Shaping a nanobody against an archaeal CBS domain-containing protein

The target was a CBS domain-containing protein from Archaea.

Target sequence: MKISLRVRDVMDDKVVYIDHNEPCIKAIEKMLENGVWSVVVSEDGLPVGVVTERDIIRRVIAKGLDVNGVRVGSIMSSPLITIEPDAPISKAMELMATHNIRRVYVVEGGKIIGRVTQTGAFKQLLDALLILTELRWYL

Starting nanobody, numbered sequentially along the chain: DVQLVESGGGVVQPGGSLRLSCVASGYTDEIIFMGWYRQAPGKEREKVAHISQDGDITYADSAKGRFTISRDESKNTVYLQMNSLRPEDTAAYYCRAFFGIIYGLYWGQGTLVTVSS

This is the structural model for those sequences.
């Protein structure tokens, strides 16, 4: 039986970028257009941070600030929480739990190659559990 | 731990000069870029100048011709030479460095520059 629960097996390639000088409304638009809730913030072509929907709610909207005027670079989080592609999925879930985040970015060779979401990791663990309960019946 | 420590701030008259320095410590690998930002009272923090690991330099329009960024041979210290200072240069000046995706961005505590007669 071959069950692989590594980060590379569950990651997606939905890595969306925004320039650090762009307003937060543009980050929201990119999130909606791409079906994602986080965007990587770039500065001079380098991935320097991340902005999530929670960040915009907490750091802009809840403070009564204008999403059209606040730049993503002023509210981003840095560093990104990252994981290597050969790590087990359980390590990605541990990072999400300990950092209270819903996704981690996958980095290989100093480059972002994908992301793992909380939903994606959960689905893979659920599938693995279902396989193990079937094996129990046959043993 | 990574730290950025600024120094060289103070009070000067218009037309005067100051030299800011920033020392990065607690990190031995490559610093991708280092530079300076400033924040005047009631204004957003803005880039002043930065220097990349390859030696590429960028200045804000407000700094061109008056400010010079440089870096020591070790590449863990940057300087900002500020000449022909004006009252509108009054701000807290912050060092900023990027250590790559894994370590991220760091800011110094800031050093205050006041330009007044």
């Amino acid at each position: 039986m071959k069950i692989s629960l590594r980060v590379r097996d569950v990651m997606d390639d939905k890595v969306v970028y925004i320039d650090h000088n762009e307003p937060c409304i543009k980050a929201i638009e990119k999130m909606l257009e791409n079906g994602v809730w986080s965007v990587v913030v770039s500065e001079d072509g380098l991935p320097v941070g991340v902005v999530t929907e929670r960040d915009i709610i907490r750091r802009v909207i809840a403070k009564g600030l204008d999403v059209n005027g606040v730049r993503v670079g002023s509210i981003m989080s840095s560093p990104l929480i990252t994981i290597e592609p050969d790590a087990p999925i359980s390590k990605a879930m541990e990072l999400m739990a300990t950092h209270n985040i819903r996704r981690v970015y996958v980095v290989e060779g100093g480059k972002i190659i994908g992301r793992v979401t909380q939903t994606g990791a959960f689905k893979q663990l659920l599938d693995a559990l279902l396989i193990l309960t079937e094996l129990r019946w046959y043993l | 731990d990574v730290q950025l420590v600024e120094s060289g701030g103070g009070v000067v008259q218009p037309g005067g000069s100051l030299r800011l320095s920033c020392v990065a410590s607690g990190y031995t690998d490559e610093i991708i870029f280092m530079g300076w930002y400033r924040q005047a009272p009631g204004k957003e923090r803005e880039k002043v100048a930065h220097i990349s690991q390859d030696g590429d330099i960028t200045y804000a329009d407000s700094a061109k011709g008056r400010f010079t960024i440089s870096r020591d041979e070790s590449k863990n210290t940057v300087y900002l030479q500020m000449n022909s200072l004006r009252p509108e240069d009054t701000a807290a000046y912050y060092c900023r460095a990027f250590f790559g995706i894994i370590y991220g961005l760091y800011w110094g505590q800031g050093t205050l520059v006041t330009v007044s007669s």

Everything said here about structures and binding comes from computed predictions, not from measurements.

1. The first mutant carried Ile101→Tyr, Ile102→Pro and Leu105→Ser, all in the nanobody's CDR3 loop. Predicted binding was far weaker than for the starting design, with no reliable bound arrangement. Ile101 had rested against the target's Pro47 and Ile112, while Leu105 had lain on its Val48 and Ser78. Tyrosine may have been too bulky and serine too small and polar, and proline could have bent the loop. The starting design remained the running best.

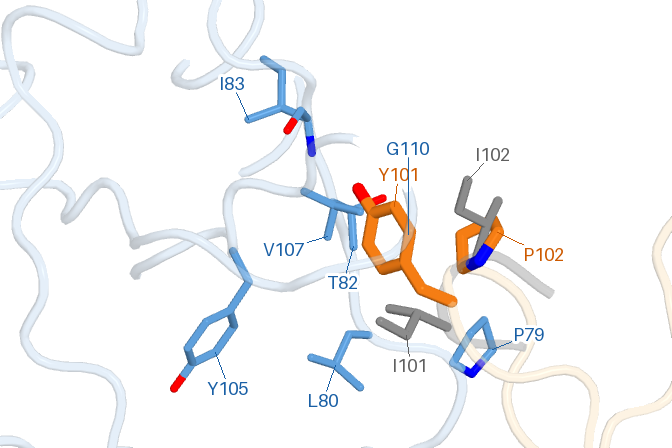
Ile101→Tyr and Ile102→Pro, laid onto the earlier pose near target Pro79, Thr82 and Val107, with old side chains gray, new ones orange and target residues blue. The close-ups each come from a single predicted structure, whose polar contacts are dashed; the discussion ignores those that don't recur across predictions.

2. Next came Asp29→Phe in CDR1, with Ile101→Phe and Gly104→Thr. This mutant was expected to be a much weaker binder, and it found no convincing pose. Asp29 had made no lasting contact, and Gly104 had only brushed target Ser78 and Pro79. A rigid ring might have fitted poorly in Ile101's place, or the loop might have needed glycine's backbone freedom.

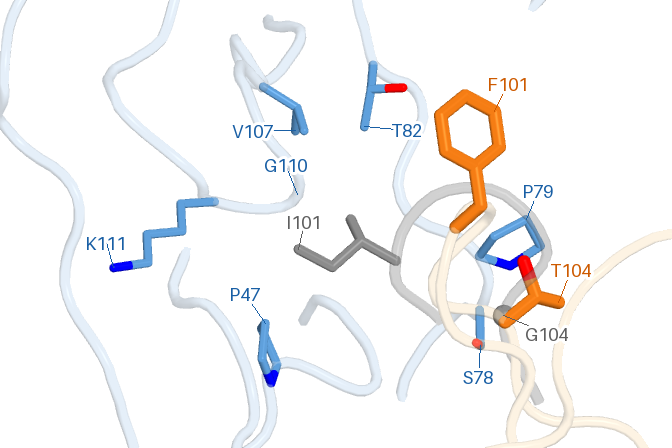
Ile101→Phe and Gly104→Thr, superimposed on the earlier pose beside target Pro47, Ser78, Pro79 and Val107.

3. Arg96→Lys, Ile102→Leu and Leu105→Val, all in CDR3, were together predicted to boost binding. Lys96 preserved the salt bridge to target Glu43, and Leu102, like isoleucine, only grazed Pro79 and Thr82. Val105 gave up side-chain packing on Ser78 but kept both the backbone hydrogen bond to it and the contact with Val48. Elsewhere, the binder's Phe33 gained contact with target Glu43, and its Phe98 with Pro47. The smaller side chains perhaps let these rings settle closer. This mutant became the running best.

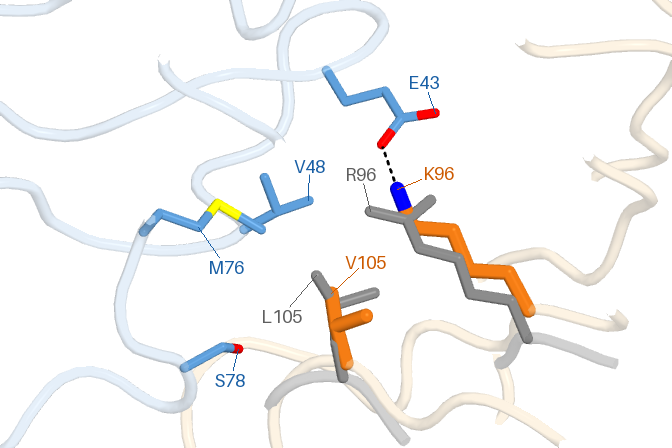
Leu105→Val and Arg96→Lys, with target Glu43, Val48, Met76 and Ser78.

4. With Ile101→Thr, Leu102→Ser and Val105→His, the modelled interface deteriorated sharply, leaving no dependable pose. In the running best, Ile101 had touched the target's Pro47, Val107 and Ile112, and Val105 had covered Val48. Every swap made a greasy side chain more polar, which probably suited these nonpolar partners badly, since burying a polar group costs it its hydrogen bonds to water.

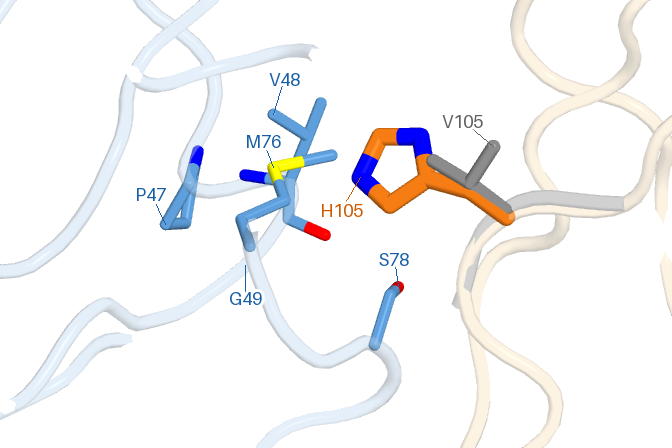
Val105→His, placed on the earlier pose near target Val48, Met76 and Ser78.

5. The combination of Lys96→Arg, Tyr103→Trp and Gly104→Ser was expected to reduce affinity greatly. The complex could no longer be modelled with confidence, and the old contacts did not explain why. Arginine had already paired with target Glu43 in the starting design, and Tyr103 and Gly104 had merely skimmed the surface around Pro79. A change in loop shape was one possibility.

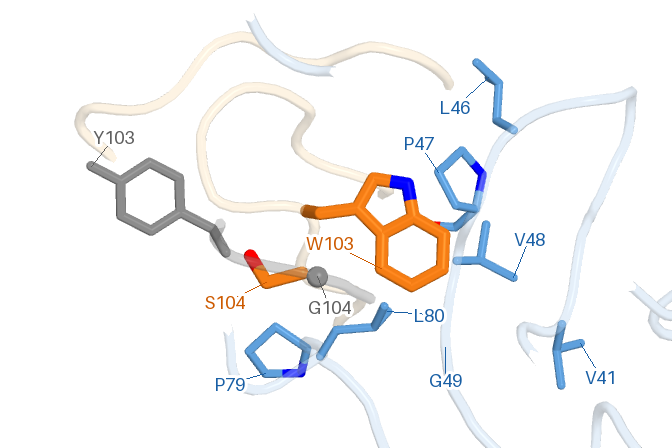
Tyr103→Trp and Gly104→Ser, overlaid on the earlier pose with target Pro47, Val48, Pro79 and Leu80.

6. For Ile101→Val, Leu102→Asp and Tyr103→Phe, predicted binding was again far weaker, without a trustworthy pose. Valine is one carbon smaller than isoleucine and may have fallen short of the target's Pro47, Val107 and Ile112. Aspartate put a charge where leucine had hovered near target Pro79 and Thr82, with no evident positive partner. Phenylalanine only removed a hydroxyl from a marginal contact.

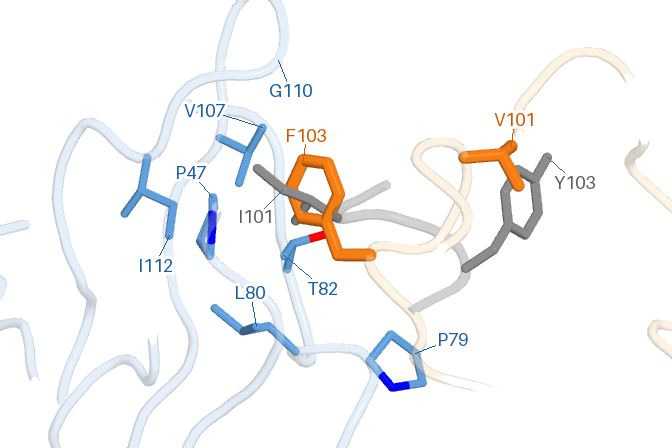
Tyr103→Phe and Ile101→Val, set on the earlier pose among target Pro47, Pro79, Val107 and Ile112.

7. Phe33→Arg in CDR1, joined by Phe98→Ile and Val105→Asn in CDR3, was predicted to diminish binding severely. No reliable pose emerged. Phe33 had lain across target Glu43, Leu46 and Val48, and Phe98 across Leu46, Pro47 and Val48. Arginine might seem a good partner for the glutamate, but these swaps removed both rings and made position 105 polar, probably spoiling the nonpolar cover over Val48.

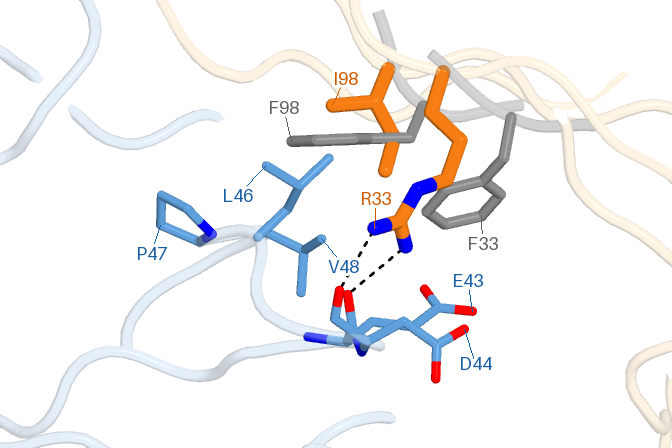
Phe33→Arg and Phe98→Ile, with target Glu43, Asp44, Leu46, Pro47 and Val48.

8. The mutant with Lys96→Arg, Phe98→Val and Tyr103→Ile was expected to be a far weaker binder. Its placement on the target was uncertain. Arginine retained the charge facing target Glu43, and Tyr103 had scarcely reached Pro79. That made Phe98 the likeliest loss, as valine is hydrophobic but offers much less surface to spread over Leu46, Pro47 and Val48.

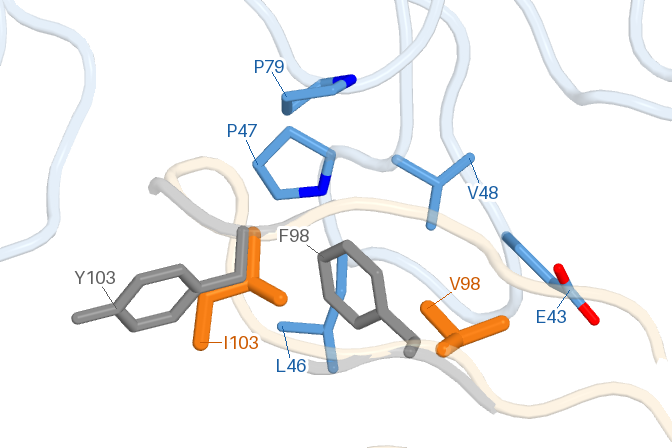
Phe98→Val and Tyr103→Ile, beside target Leu46, Pro47, Val48 and Pro79.

9. Ile32→Val in CDR1 was combined with Lys96→His and Phe98→Met. The modelled interface deteriorated greatly, and no firm pose remained. Histidine is mostly uncharged at neutral pH, so it was a doubtful substitute in the salt bridge to target Glu43. Methionine approaches phenylalanine in size but lacks its flat, rigid face. Ile32 had made only a glancing contact with target Leu46.

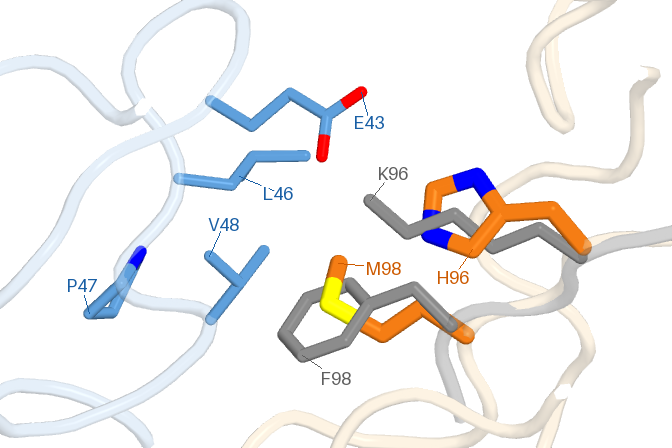
Phe98→Met and Lys96→His, laid onto the earlier pose near target Glu43, Leu46, Pro47 and Val48.

10. Ile32→Trp, Leu102→Tyr and Tyr103→Thr were expected to enhance affinity greatly. Trp32 now packed against target Leu46, which isoleucine had hardly reached, and Tyr102 rested on Val107, whereas leucine had only grazed Pro79 and Thr82. Thr103 stayed marginal, near Pro79. The binder's Phe33 added contact with target Asp44, and its framework Lys47 traded a salt bridge with Asp44 for a hydrogen bond to His20. Larger rings plausibly extended the nonpolar contact at its edges, though no swap was tested alone. This mutant became the running best.

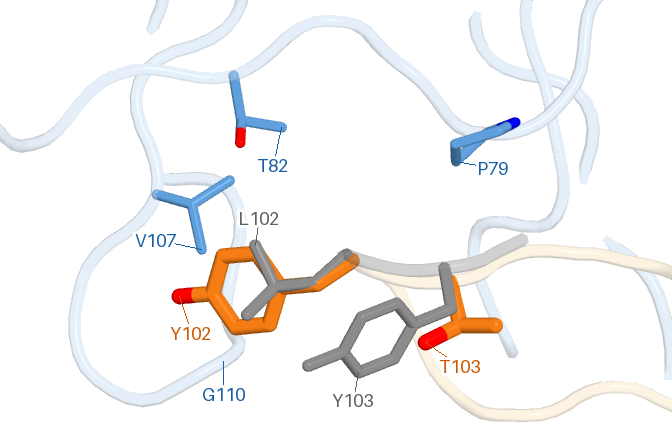
Leu102→Tyr and Tyr103→Thr, with target Pro79, Thr82, Val107 and Gly110.

11. When Phe98→Ile, Ile101→Tyr and Gly104→Trp were made on that background, predicted binding was much weaker. The mutant had no well-defined pose. Phe98 and Ile101 had both leaned on target Pro47, so its packing was disturbed from either side. Tryptophan also put great bulk where glycine had passed Ser78 and Pro79. Added rings apparently could not make up for altering contacts that already fitted.

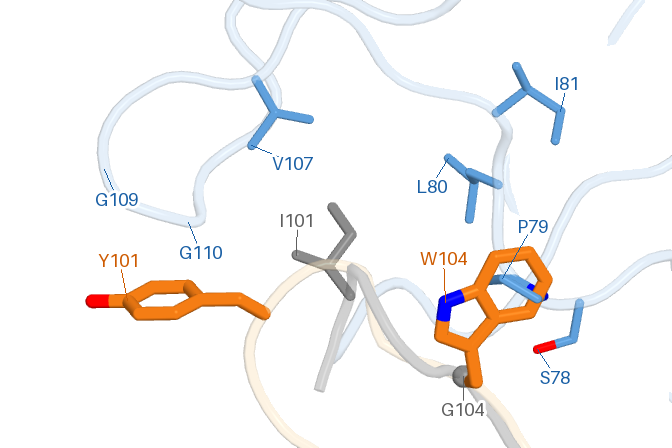
Ile101→Tyr and Gly104→Trp, superimposed on the earlier pose near target Ser78, Pro79, Val107 and Gly110.

12. Phe33→Gly, His50→Tyr in CDR2 and Ile101→Ala were predicted to diminish binding heavily, and gave no credible pose. Glycine removed the ring that had spanned target Glu43, Asp44, Leu46 and Val48, while alanine left only a stub facing Pro47, Val107 and Ile112. Both probably opened gaps. Tyrosine also brought a larger ring to where His50 had sat against target Asp44.

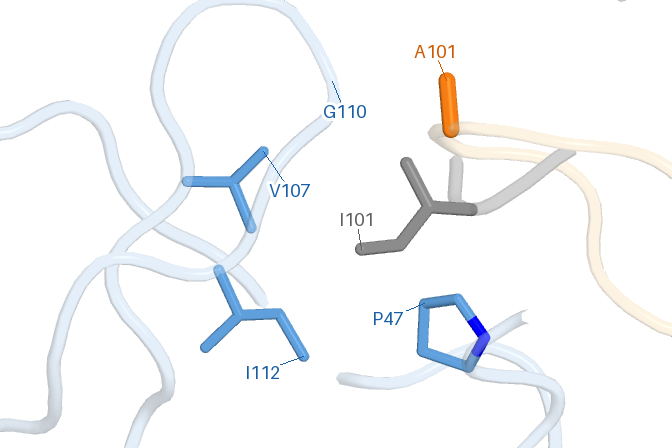
Ile101→Ala, placed on the earlier pose among target Pro47, Val107, Gly110 and Ile112.

13. A much weaker binder was expected from Phe33→Leu, Ser52→Gly in CDR2 and Ile101→Arg. No bound arrangement was convincing. Leucine kept position 33 greasy but offered less surface to target Leu46 and Val48. Arginine brought a charge to the nonpolar patch that Ile101 had occupied, a likely mismatch. Ser52 had been only in fleeting contact with target Asp44.

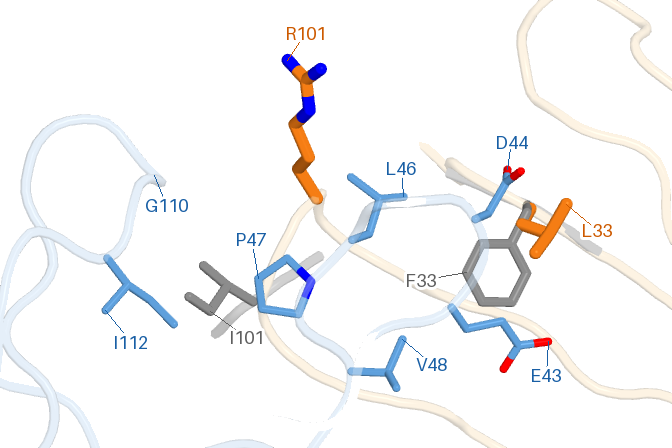
Ile101→Arg and Phe33→Leu, overlaid on the earlier pose with target Leu46, Pro47, Val48 and Ile112.

14. After Tyr102→Ser, Thr103→Ala and Val105→Met, the modelled interface deteriorated badly and the pose became unreliable. Serine was probably too short to keep Tyr102's contact with target Val107, while Thr103 had little contact to lose. Val105 had nestled against target Val48 and Met76, and the longer, more flexible methionine may have unsettled its backbone hydrogen bond to Ser78.

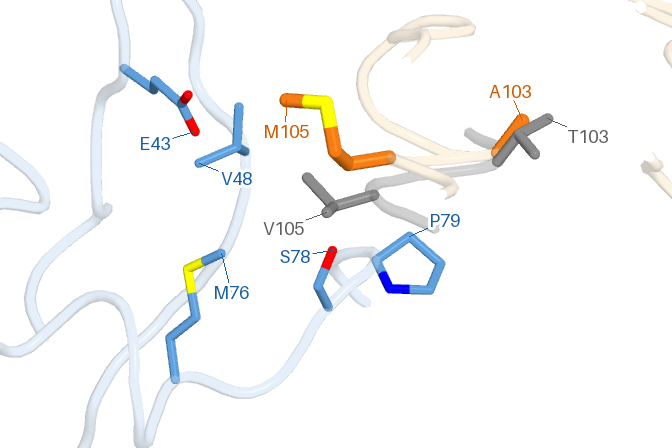
Val105→Met and Thr103→Ala, with target Val48, Met76, Ser78 and Pro79.

15. Phe33→Gly returned, this time with Gln53→Asp in CDR2 and Lys96→Arg. The swaps were expected to reduce affinity sharply, and no secure pose was found. Losing the ring over target Leu46 and Val48 was again a plausible cause. In addition, Gln53 had brushed target Asp44, so an aspartate there risked repulsion between like charges. Arginine at least kept a positive charge for Glu43.

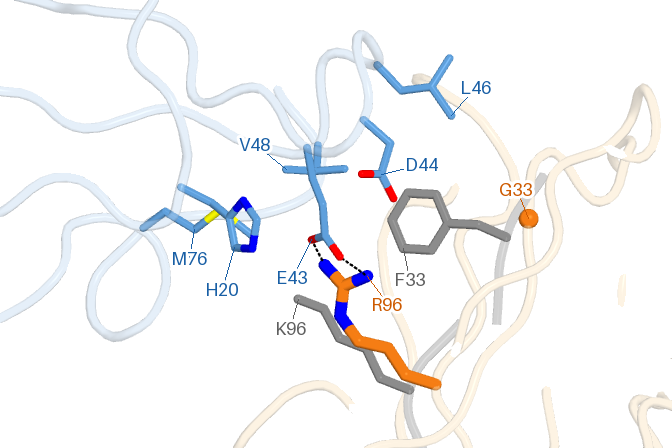
Phe33→Gly and Lys96→Arg, near target Glu43, Asp44, Leu46 and Val48.

16. Predicted binding was far weaker with Lys96→Arg, Phe98→Ala and Val105→Tyr. The mutant lacked a dependable pose. Alanine stripped away the ring that had covered target Leu46, Pro47 and Val48, and tyrosine may have crowded valine's place by Met76 and Ser78. Moving a ring from position 98 to 105 did not preserve the fit, although both positions had touched Val48.

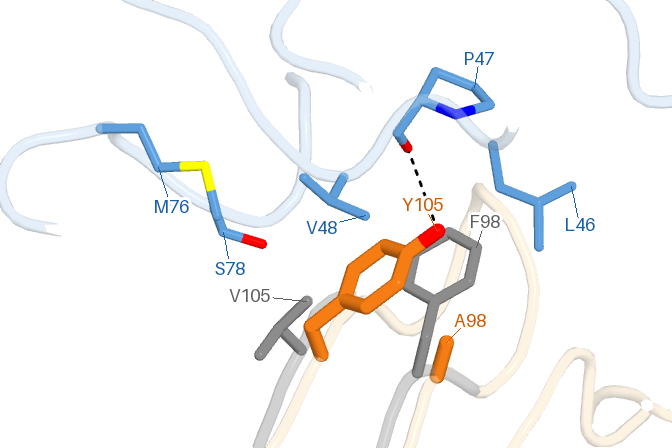
Val105→Tyr and Phe98→Ala, with target Leu46, Pro47, Val48, Met76 and Ser78.

17. Ile101→Arg, Tyr102→Phe and Gly104→Ser were predicted to diminish binding greatly, with no reliable pose. Phenylalanine retained a ring that could in principle still meet target Val107. The more likely causes were the charge facing target Pro47, Val107 and Ile112, or the loss of glycine's flexibility beside Ser78 and Pro79, but the two could not be separated.

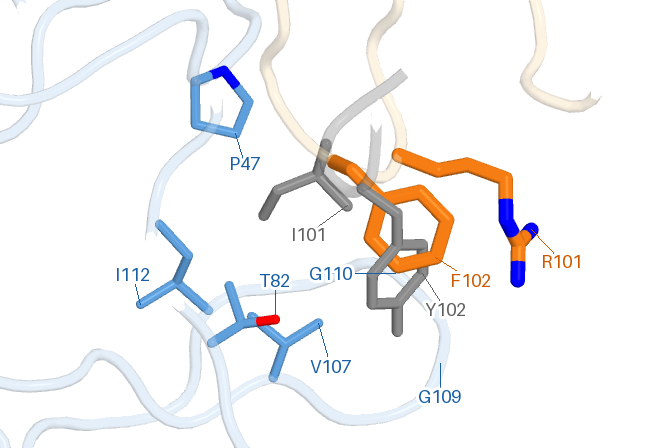
Ile101→Arg and Tyr102→Phe, set on the earlier pose near target Pro47, Thr82, Val107 and Ile112.

The best design overall was mutant 10, which carried Ile32→Trp, Arg96→Lys, Ile102→Tyr, Tyr103→Thr and Leu105→Val relative to the start. Its predicted binding was far stronger than the starting nanobody's, although confidence in the modelled interface was only moderate.

Final sequence: DVQLVESGGGVVQPGGSLRLSCVASGYTDEIWFMGWYRQAPGKEREKVAHISQDGDITYADSAKGRFTISRDESKNTVYLQMNSLRPEDTAAYYCKAFFGIYTGVYWGQGTLVTVSS

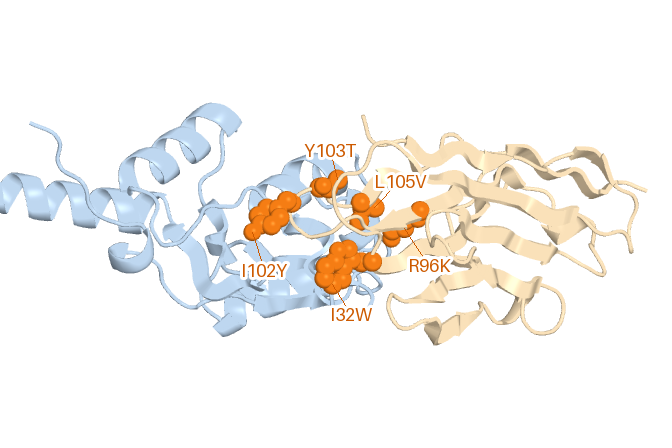
The whole final complex, with the target pale blue, the binder pale orange and side chains that differ from the start as orange spheres.

What did this target want? The predictions favored a close-fitting nonpolar cover for its Leu46, Pro47, Val48, Val107 and Ile112. On the binder, that meant phenylalanine at 33 and 98, isoleucine at 101, and a compact aliphatic residue at 105, whose backbone bonded to target Ser78. Large rings suited the edges, with Trp32 on target Leu46 and Tyr102 on Val107. The target's acidic Glu43 was met by the binder's Lys96 and Lys47, with arginine also workable at 96, while the binder's His50 rested on target Asp44. Position 103 made little contact and accepted tyrosine or threonine.

The predictions disfavored removing the rings at 33 or 98, resizing or charging Ile101, placing polar or long, bulky side chains at 105, and replacing Gly104. Because every mutant carried several swaps, these were patterns across combinations, and the effect of any single swap remained an inference.